Engineer: How can a helix cover exposed aromatic rings and prolines while satisfying the polar loop backbone around them? That is the problem at this site on the glycine betaine monooxygenase reductase subunit of Pseudomonas aeruginosa.

Target: MSSNFLNPVTTQTWANGRHLVRCVKVIQETWDVRTFCFMADQPILFFFKPGQFVTLELEIDGEPVMRSYTISSSPSVPYSFSITIKRVPGGRVSNWLHDNLKEGQELPVHGPVGLFNAIDFPADKVLFLSGGVGITPVMSMARWFFDTNANVDMVFVHSARSPKDIIYHRELEHMASRIDNFSLHIICERHGLGEAWAGYRGYLNLRMLELIAPDFLEREIFCCGPTPYMSAVKHLLQGHGYDMSRYHEEAFGPTPPEVRADVRELAAEAAEAPEVPVADQHQVEFTATGKSIRVSPGETVHAAAAKLGLHIPKACGMGICGTCKVMKTAGEVEMEHNGGITDEDVAEGYILSCCSVPKGDVVIDY

Starting 75-residue minibinder: MLERERLSWEDQVLFAWLFRLYLRALRRRRGREEMREREEAVRRYFRRRPGRVSAEEFLRLLREYVERAERARRR

The predicted pose of the binder on its target:
């Protein structure tokens, strides 16, 4: 089976698109994290860049659902790929996958896609910063560099809640023991009973970073983790004169090509909203495109644009990354953001469309 | 110095994979025969797709990397 399936002559290459794959292995990484390994029944070479993601096409309780997960495996083993999934308390998809996705089961996947990768931003010295399951893209990058004996100096910093939550711990230690150009540093917020911890404790801060990577200003940085983690990292770096053009991050969660799917979901939800009297609705006008729509209370500017078929970029959806920034030329919005827009931008009239709700009629330059 | 980084991304992935296969083949009794079959398969694959590097240049580079790895192992 293996040799014939992996022969380059007989193997299809994976172009970005829809492919049927089979789960061939499930690995329990921690108490709440699993890795799912996939292969195709017919030979396929899964060409992806380390850091890219795939989107799973699922049916949960009779409903179609699509969710994106980072490919955590190395590209150097192209006959398979893996994703690593943490249970999210109260989450629908992550828990369903843990409970229901077993070895032998098939599912369609889409991809690979994603601009966050170590290949398009080459550097001799890198710093990997990750928190929680955000380790997955940087682990794919580290595995690639390790597997190919790349001439890249790697400092790998990972933050976990406790020692029992460290994903890939033995493999990371193995990598650190085998090559001189990989240093491993793990930070735990706390430790539990029976968990001795000799590494760093707390949250990544400047003192830790200076001890871990005194040359961090000279390194290309790849960062992925929960929103608070990434915000803290950016604040730390900006406060110390780091050249942010060398800083790369990935929002944890779904990203394109599901933008059209996200638009359809938002439009369907809005279309099923309770009837709202026209007097209580607000007009959102998009002047660059000449389109307008009336929206219900609580509906965002981004959702309004989506209903009109306008494509305002969105990555995080939580007001952190700034990707959905647009110019408001008239009207008022209520905007709750988490640092994705400066006071100066707001003073000039910019808003984050994904977290801005009209308070009356508004006009957007889009 | 030979530079695999000059290969396209897909060719770098293929290179990394075939490099491991070639090293494993060298450990077997029929390793030379297996390598010849794999090299012909590579030539057929390259004929079916556009590329900036010819199959022969790709294979030459691959053999050089394998030879380097074998010299290092015998030390």
């Amino acid at each position: 089976m293996s040799s014939n399936f992996l022969n380059p002559v007989t193997t299809q290459t994976w172009a970005n698109g829809r492919h049927l794959v089979r789960c061939v292995k499930v690995i329990q990484e921690t108490w709440d994290v699993r890795t799912f390994c996939f292969m195709a029944d017919q030979p396929i070479l899964f060409f992806f860049k380390p850091g890219q993601f795939v989107t799973l096409e699922l049916e949960i309780d009779g409903e179609p659902v699509m969710r994106s997960y980072t490919i955590s495996s190395s590209p150097s083993v192209p006959y398979s790929f893996s994703i690593t999934i943490k249970r999210v308390p109260g989450g629908r998809v992550s828990n369903w996958l843990h409970d229901n996705l077993k070895e032998g089961q098939e599912l369609p996947v889409h991809g690979p896609v994603g601009l966050f990768n170590a290949i398009d931003f080459p550097a001799d010295k890198v710093l990997f910063l990750s928190g929680g399951v955000g380790i997955t893209p940087v682990m794919s990058m580290a595995r690639w560099f390790f597997d190919t004996n790349a001439n890249v100096d790697m400092v790998f910093v990972h933050s976990a809640r406790s020692p029992k939550d460290i994903i890939y711990h033995r493999e990371l230690e193995h990598m650190a023991s085998r090559i001189d150009n990989f240093s491993l540093h793990i930070i735990c917020e706390r430790h539990g009973l029976g968990e001795a911890w000799a590494g760093y404790r707390g949250y990544l801060n400047l003192r830790m970073l200076e001890l871990i990577a005194p040359d961090f200003l000279e390194r290309e940085i790849f960062c992925c983790g929960p929103t608070p983690y990434m915000s803290a990292v950016k604040h730390l770096l900006q406060g110390h004169g780091y050249d942010m053009s060398r800083y790369h991050e990935e929002a944890f969660g779904p990203t394109p090509p599901e933008v059209r799917a996200d638009v359809r979901e938002l439009a369907a939800e809005a279309a099923e909203a309770p009837e709202v009297p026209v007097a209580d609705q607000h007009q959102v006008e998009f002047t660059a495109t000449g389109k307008s729509i009336r929206v219900s209370p609580g509906e965002t500017v981004h959702a309004a644009a989506a209903k009109l078929g306008l494509h305002i970029p969105k990555a995080c959806g939580m007001g952190i990354c700034g990707t959905c920034k647009v110019m408001k030329t008239a009207g008022e919005v209520e905007m709750e953001h988490n640092g994705g827009i400066t006071d100066e931008d707001v003073a000039e009239g910019y808003i984050l469309s994904c977290c801005s709700v009209p308070k009356g009629d508004v006009v957007i330059d889009y | 110095m030979l530079e695999r980084e000059r290969l396209s991304w897909e060719d770098q992935v293929l290179f990394a994979w075939l490099f491991r296969l070639y090293l494993r083949a060298l450990r077997r009794r029929r390793g030379r025969e297996e390598m010849r079959e794999r090299e012909e398969a590579v030539r057929r694959y390259f004929r079916r797709r556009p590329g900036r590097v010819s199959a022969e240049e790709f294979l030459r580079l691959l053999r050089e990397y394998v030879e380097r790895a074998e010299r290092a192992r015998r030390r």

Analyst: All structures and outcomes here are model predictions, so experiments might disagree. The binder's first helix sets Trp9 against target Phe48 and Trp144, Val13 against target Phe47, and Trp17 against target Pro78 and Tyr79.

Engineer: What does Trp17→Tyr/Phe19→Lys do for the binder?

Analyst: This candidate ranks better and becomes the working design. The smaller Tyr17 keeps target Pro78 and Tyr79, trading target Leu6, Pro8 and Leu45 for Val77. Phe19 has no regular partner, whereas Lys19 hydrogen-bonds to the backbone of target Thr148. Either edit could be responsible.

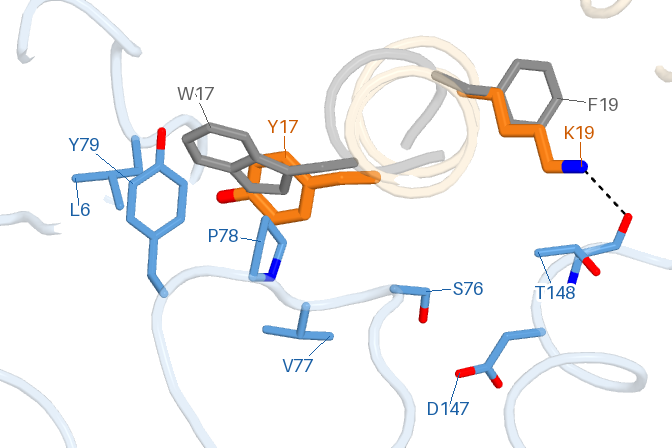
Trp17→Tyr/Phe19→Lys near target Pro78, Tyr79 and Thr148, with old side chains gray, new ones orange and target residues blue. Dashes in these pictures mark polar contacts in a single prediction; the description keeps to bonds found in a majority of the models.

Engineer: And Leu14→Ile/Tyr17→Leu on top of that?

Analyst: It ranks far worse, so neither edit stays. Ile14 swaps target Leu45 for Pro8, Leu17 still meets target Pro78 and Tyr79, and binder Trp9 loses its hydrogen bond to target Phe48. Leucine may cover that patch less well than a flat ring.

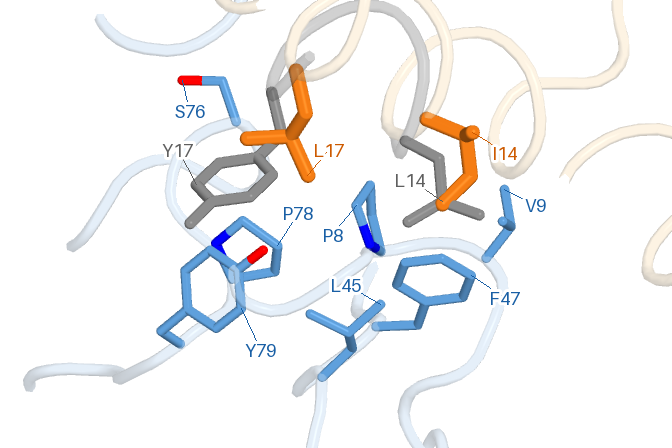
Leu14→Ile/Tyr17→Leu beside target Pro8, Phe47, Pro78 and Tyr79.

Engineer: What about Leu14→Ala/Ala16→Phe?

Analyst: That ranks far worse, and no reliable placement emerges to explain it. Possibly Ala14 cannot replace leucine against target Leu45 and Phe47, or Phe16 crowds target Trp144.

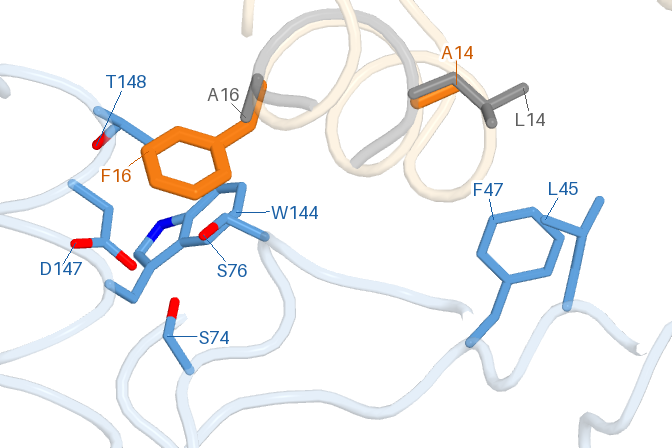
Leu14→Ala/Ala16→Phe laid onto the earlier pose, near target Leu45, Phe47 and Trp144.

Engineer: How does Tyr17→Arg/Arg28→Tyr/Glu37→Tyr fare?

Analyst: Far worse than the working design. Arg17 hydrogen-bonds to the backbone of target Phe46 and Pro75 but leaves target Tyr79, and the binder shifts. Binder positions 28 and 37 have no lasting contact before or after, so I suspect the cost of a charge in a largely nonpolar patch.

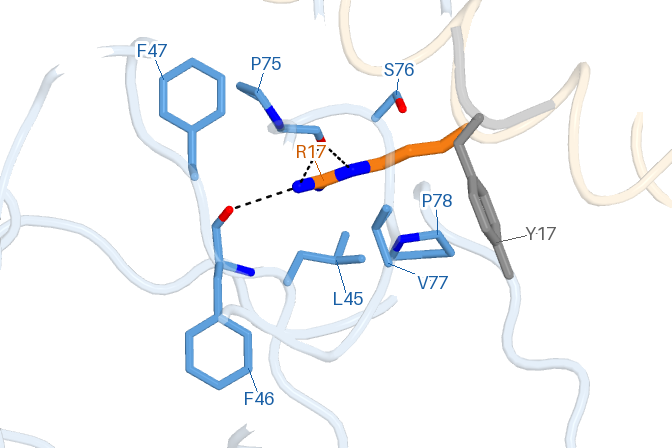
Tyr17→Arg among target Leu45, Phe46, Pro75 and Pro78.

Engineer: Where does Gln12→Ala/Tyr45→Glu land?

Analyst: It ranks far worse. Ala12 rests on target Trp144, which glutamine only grazes, and position 45 moves from target Leu45 to Val9. The binder repositions, separating its Leu14 from target Phe47. Losing tyrosine's broad surface may contribute.

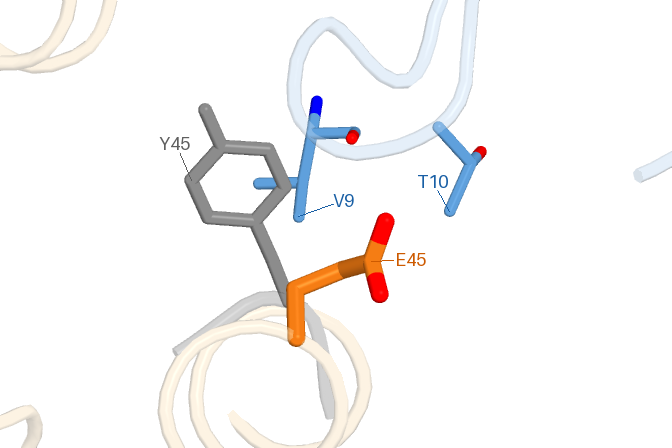
Tyr45→Glu near target Val9 and Thr10, with the old binder laid onto the new pose.

Engineer: What happens with Val13→Arg/Arg38→Tyr/Arg44→Glu?

Analyst: The candidate ranks better, and all three edits carry forward. In a shifted pose, Arg13 keeps target Phe47 but gives up target Pro75, Pro78 and Trp144. Previously idle positions engage: Tyr38 on target Phe5, Glu44 on target Val9. Binder Arg4 also gains a salt bridge to target Asp124. Wider coverage may outweigh the losses.

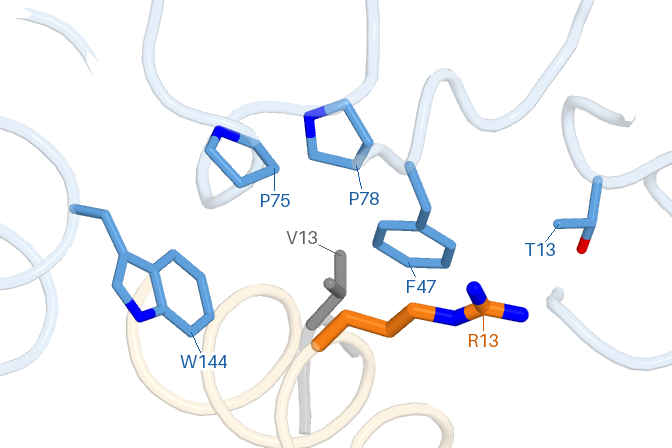
Val13→Arg with target Phe47, Pro75, Pro78 and Trp144.

Engineer: And Phe15→Ala/Leu18→Phe from there?

Analyst: This ranks better, giving a new working design. Leu18 merely brushes target Phe5, while Phe18 lies against both that ring and target Pro8. Aromatic faces suit such partners, which plausibly explains the gain. Binder position 15 stays off the interface, though its edit could help indirectly.

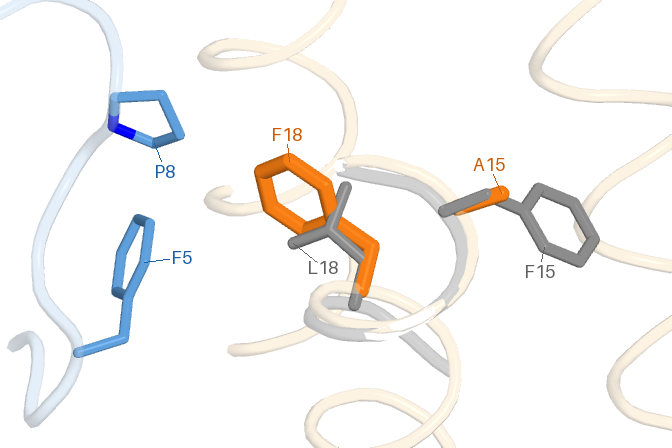
Phe15→Ala/Leu18→Phe with target Phe5 and Pro8.

Engineer: What comes of Leu2→Phe/Tyr17→Asn?

Analyst: A far worse ranking. In the working design, Tyr17 now nestles among target Leu6, Pro8, Leu45, Phe47, Pro78 and Tyr79. Asn17 preserves the hydrogen bond to target Tyr79 but loses the one to target Leu6 and much of the packing, suggesting that a polar group cannot replace the ring. The position 2 edit also forfeits target Thr148.

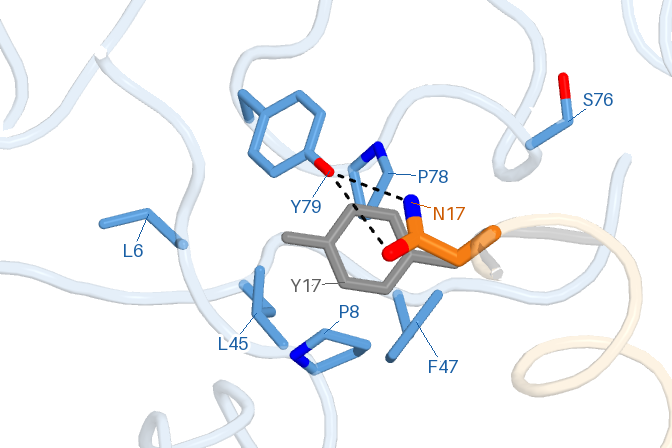
Tyr17→Asn among target Leu6, Pro8, Pro78 and Tyr79.

Engineer: How about Leu14→Ala/Arg28→Lys?

Analyst: The pair ranks far worse. Alanine loses leucine's contact with target Pro8 and only skims target Phe47, while binder Phe18 leaves target Phe5. Lys28 drops a faint touch on target Asn4. Lost hydrophobic bulk seems the likelier cause.

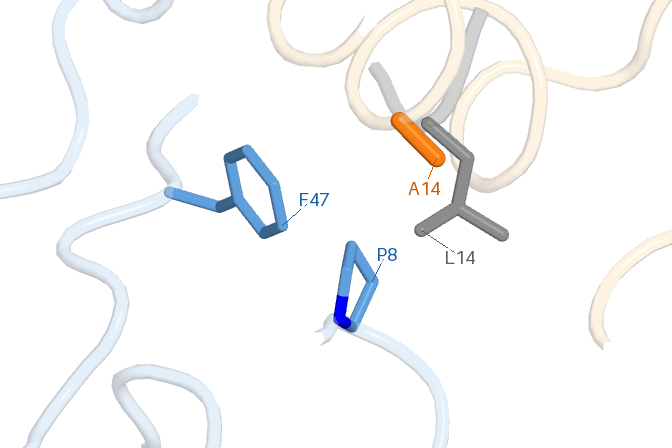
Leu14→Ala beside target Pro8 and Phe47.

Engineer: What do the predictions make of Ala16→Val/Glu37→Leu/Tyr38→Ala?

Analyst: They rank it far worse. Val16 keeps target Ser76 and Trp144 and adds Thr148, but binder positions 37 and 38 nearly let go of target Phe5. Uncovering that ring may be costly, as may valine's poorer fit in a helix.

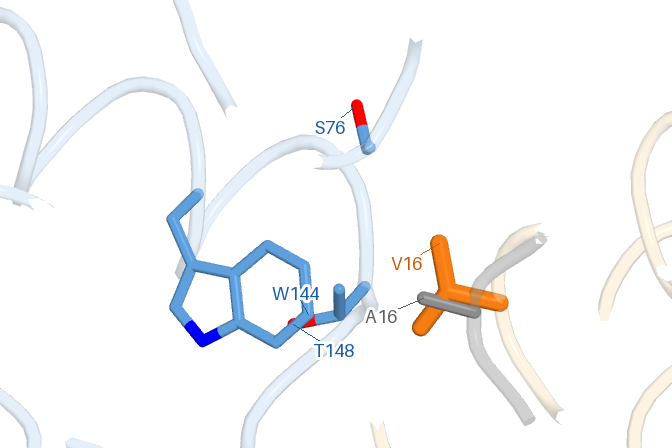
Ala16→Val with target Ser76, Trp144 and Thr148.

Engineer: And Arg13→Val/Arg28→Thr?

Analyst: That candidate ranks worse. The restored valine keeps target Phe47 and regains Pro78, yet binder Tyr17 loses target Pro8, and binder Arg4 its hydrogen bond to target Asn151. Thr28 finds no partner. These mixed changes offer no clear explanation.

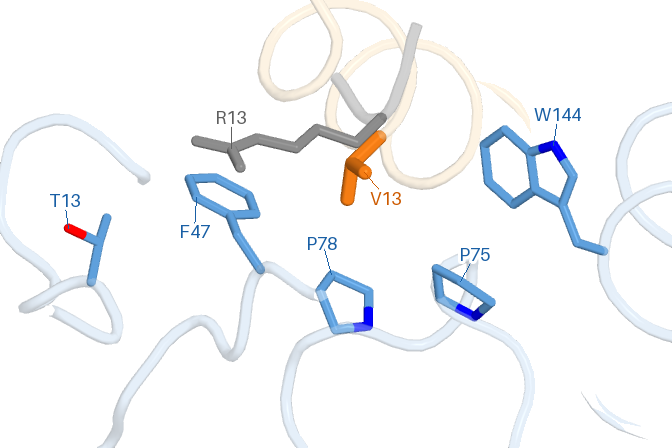
Arg13→Val near target Phe47, Pro75 and Pro78.

Engineer: How does Ala16→Tyr/Leu21→Ile/Arg28→Gln compare?

Analyst: It ranks far worse. Tyr16 leaves target Trp144 for Asp147 and Thr148, and hydrogen bonds from binder Lys19 to target Asp147 and binder Arg20 to the target Ser76 side chain disappear. The large ring may displace its neighbors. Ile21 retains target Phe5, and Gln28 is unengaged.

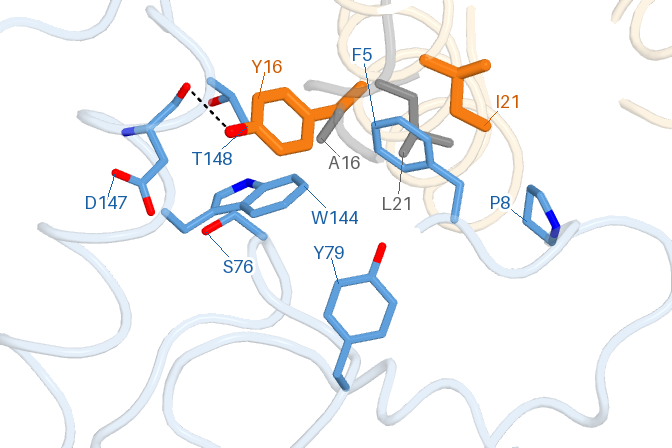
Ala16→Tyr/Leu21→Ile with target Phe5, Ser76, Trp144 and Asp147.

Engineer: What about Leu14→Tyr/Arg28→Lys/Tyr38→Leu?

Analyst: Together they rank far worse. Local contacts hardly say why: Tyr14 keeps target Pro8 and adds Phe47, Leu38 still meets target Phe5, and Lys28 loses little. Farther away, the binder's N-terminus loses contacts with target Thr148 and Asn151.

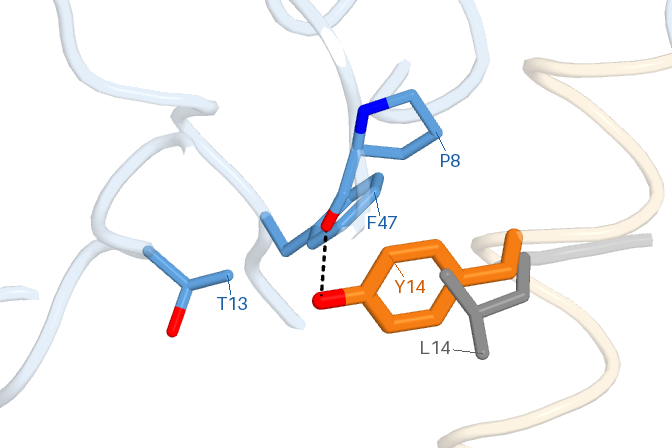
Leu14→Tyr near target Pro8, Thr13 and Phe47.

Engineer: And Leu21→Met/Arg28→Tyr?

Analyst: This one ranks worse. Met21 touches target Phe5 as leucine does, and Tyr28 loses arginine's glancing contact with target Asn4. Methionine's flexibility might carry a cost, but the contacts leave the cause open.

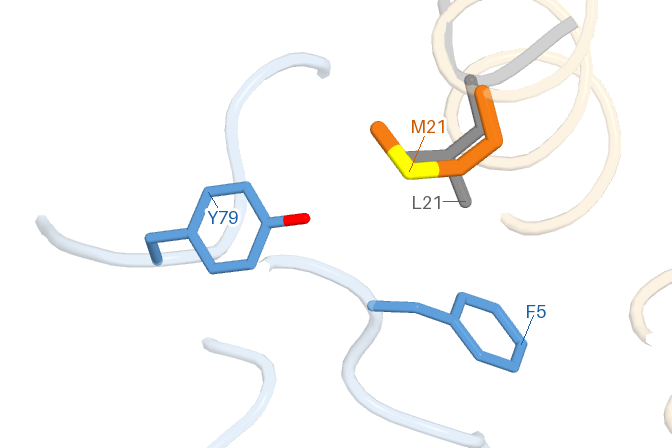
Leu21→Met beside target Phe5 and Tyr79.

Engineer: Which design comes out best overall?

Analyst: The one carrying Val13→Arg/Phe15→Ala/Trp17→Tyr/Leu18→Phe/Phe19→Lys/Arg38→Tyr/Arg44→Glu. It ranks far better than the start, with a confidently predicted interface.

Its sequence: MLERERLSWEDQRLAAYFKRLYLRALRRRRGREEMREYEEAVREYFRRRPGRVSAEEFLRLLREYVERAERARRR

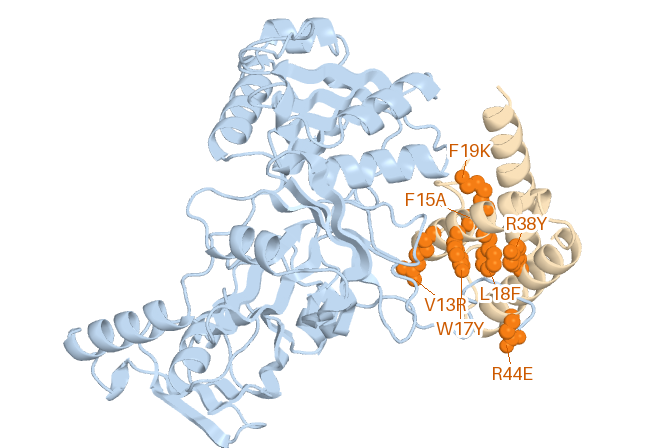
The final complex, with the target pale blue, the binder pale orange and side chains that differ from the start as orange spheres.

Engineer: So what does this target want from a binder?

Analyst: The predictions favor broad nonpolar coverage edged with polar bonds. Binder Trp9 covers target Phe48 and Trp144, while Tyr17 combines ring packing with hydrogen bonds to target Leu6 and Tyr79. Binder Leu14, Phe18, Leu21, Tyr38 and Tyr45 cover the target's N-terminal loop around Phe5 and Pro8. Long basic side chains supply the edges: binder Arg4 pairs with target Asp124, and binder Lys19 and Arg20 engage target Asp147.

Because edits come in groups, rules for single positions remain inferences. Still, the predictions favor keeping binder Ala16 small and Leu14 unchanged, and they disfavor candidates that remove the ring at binder position 17 or uncover target Phe5, even when new contacts appear elsewhere.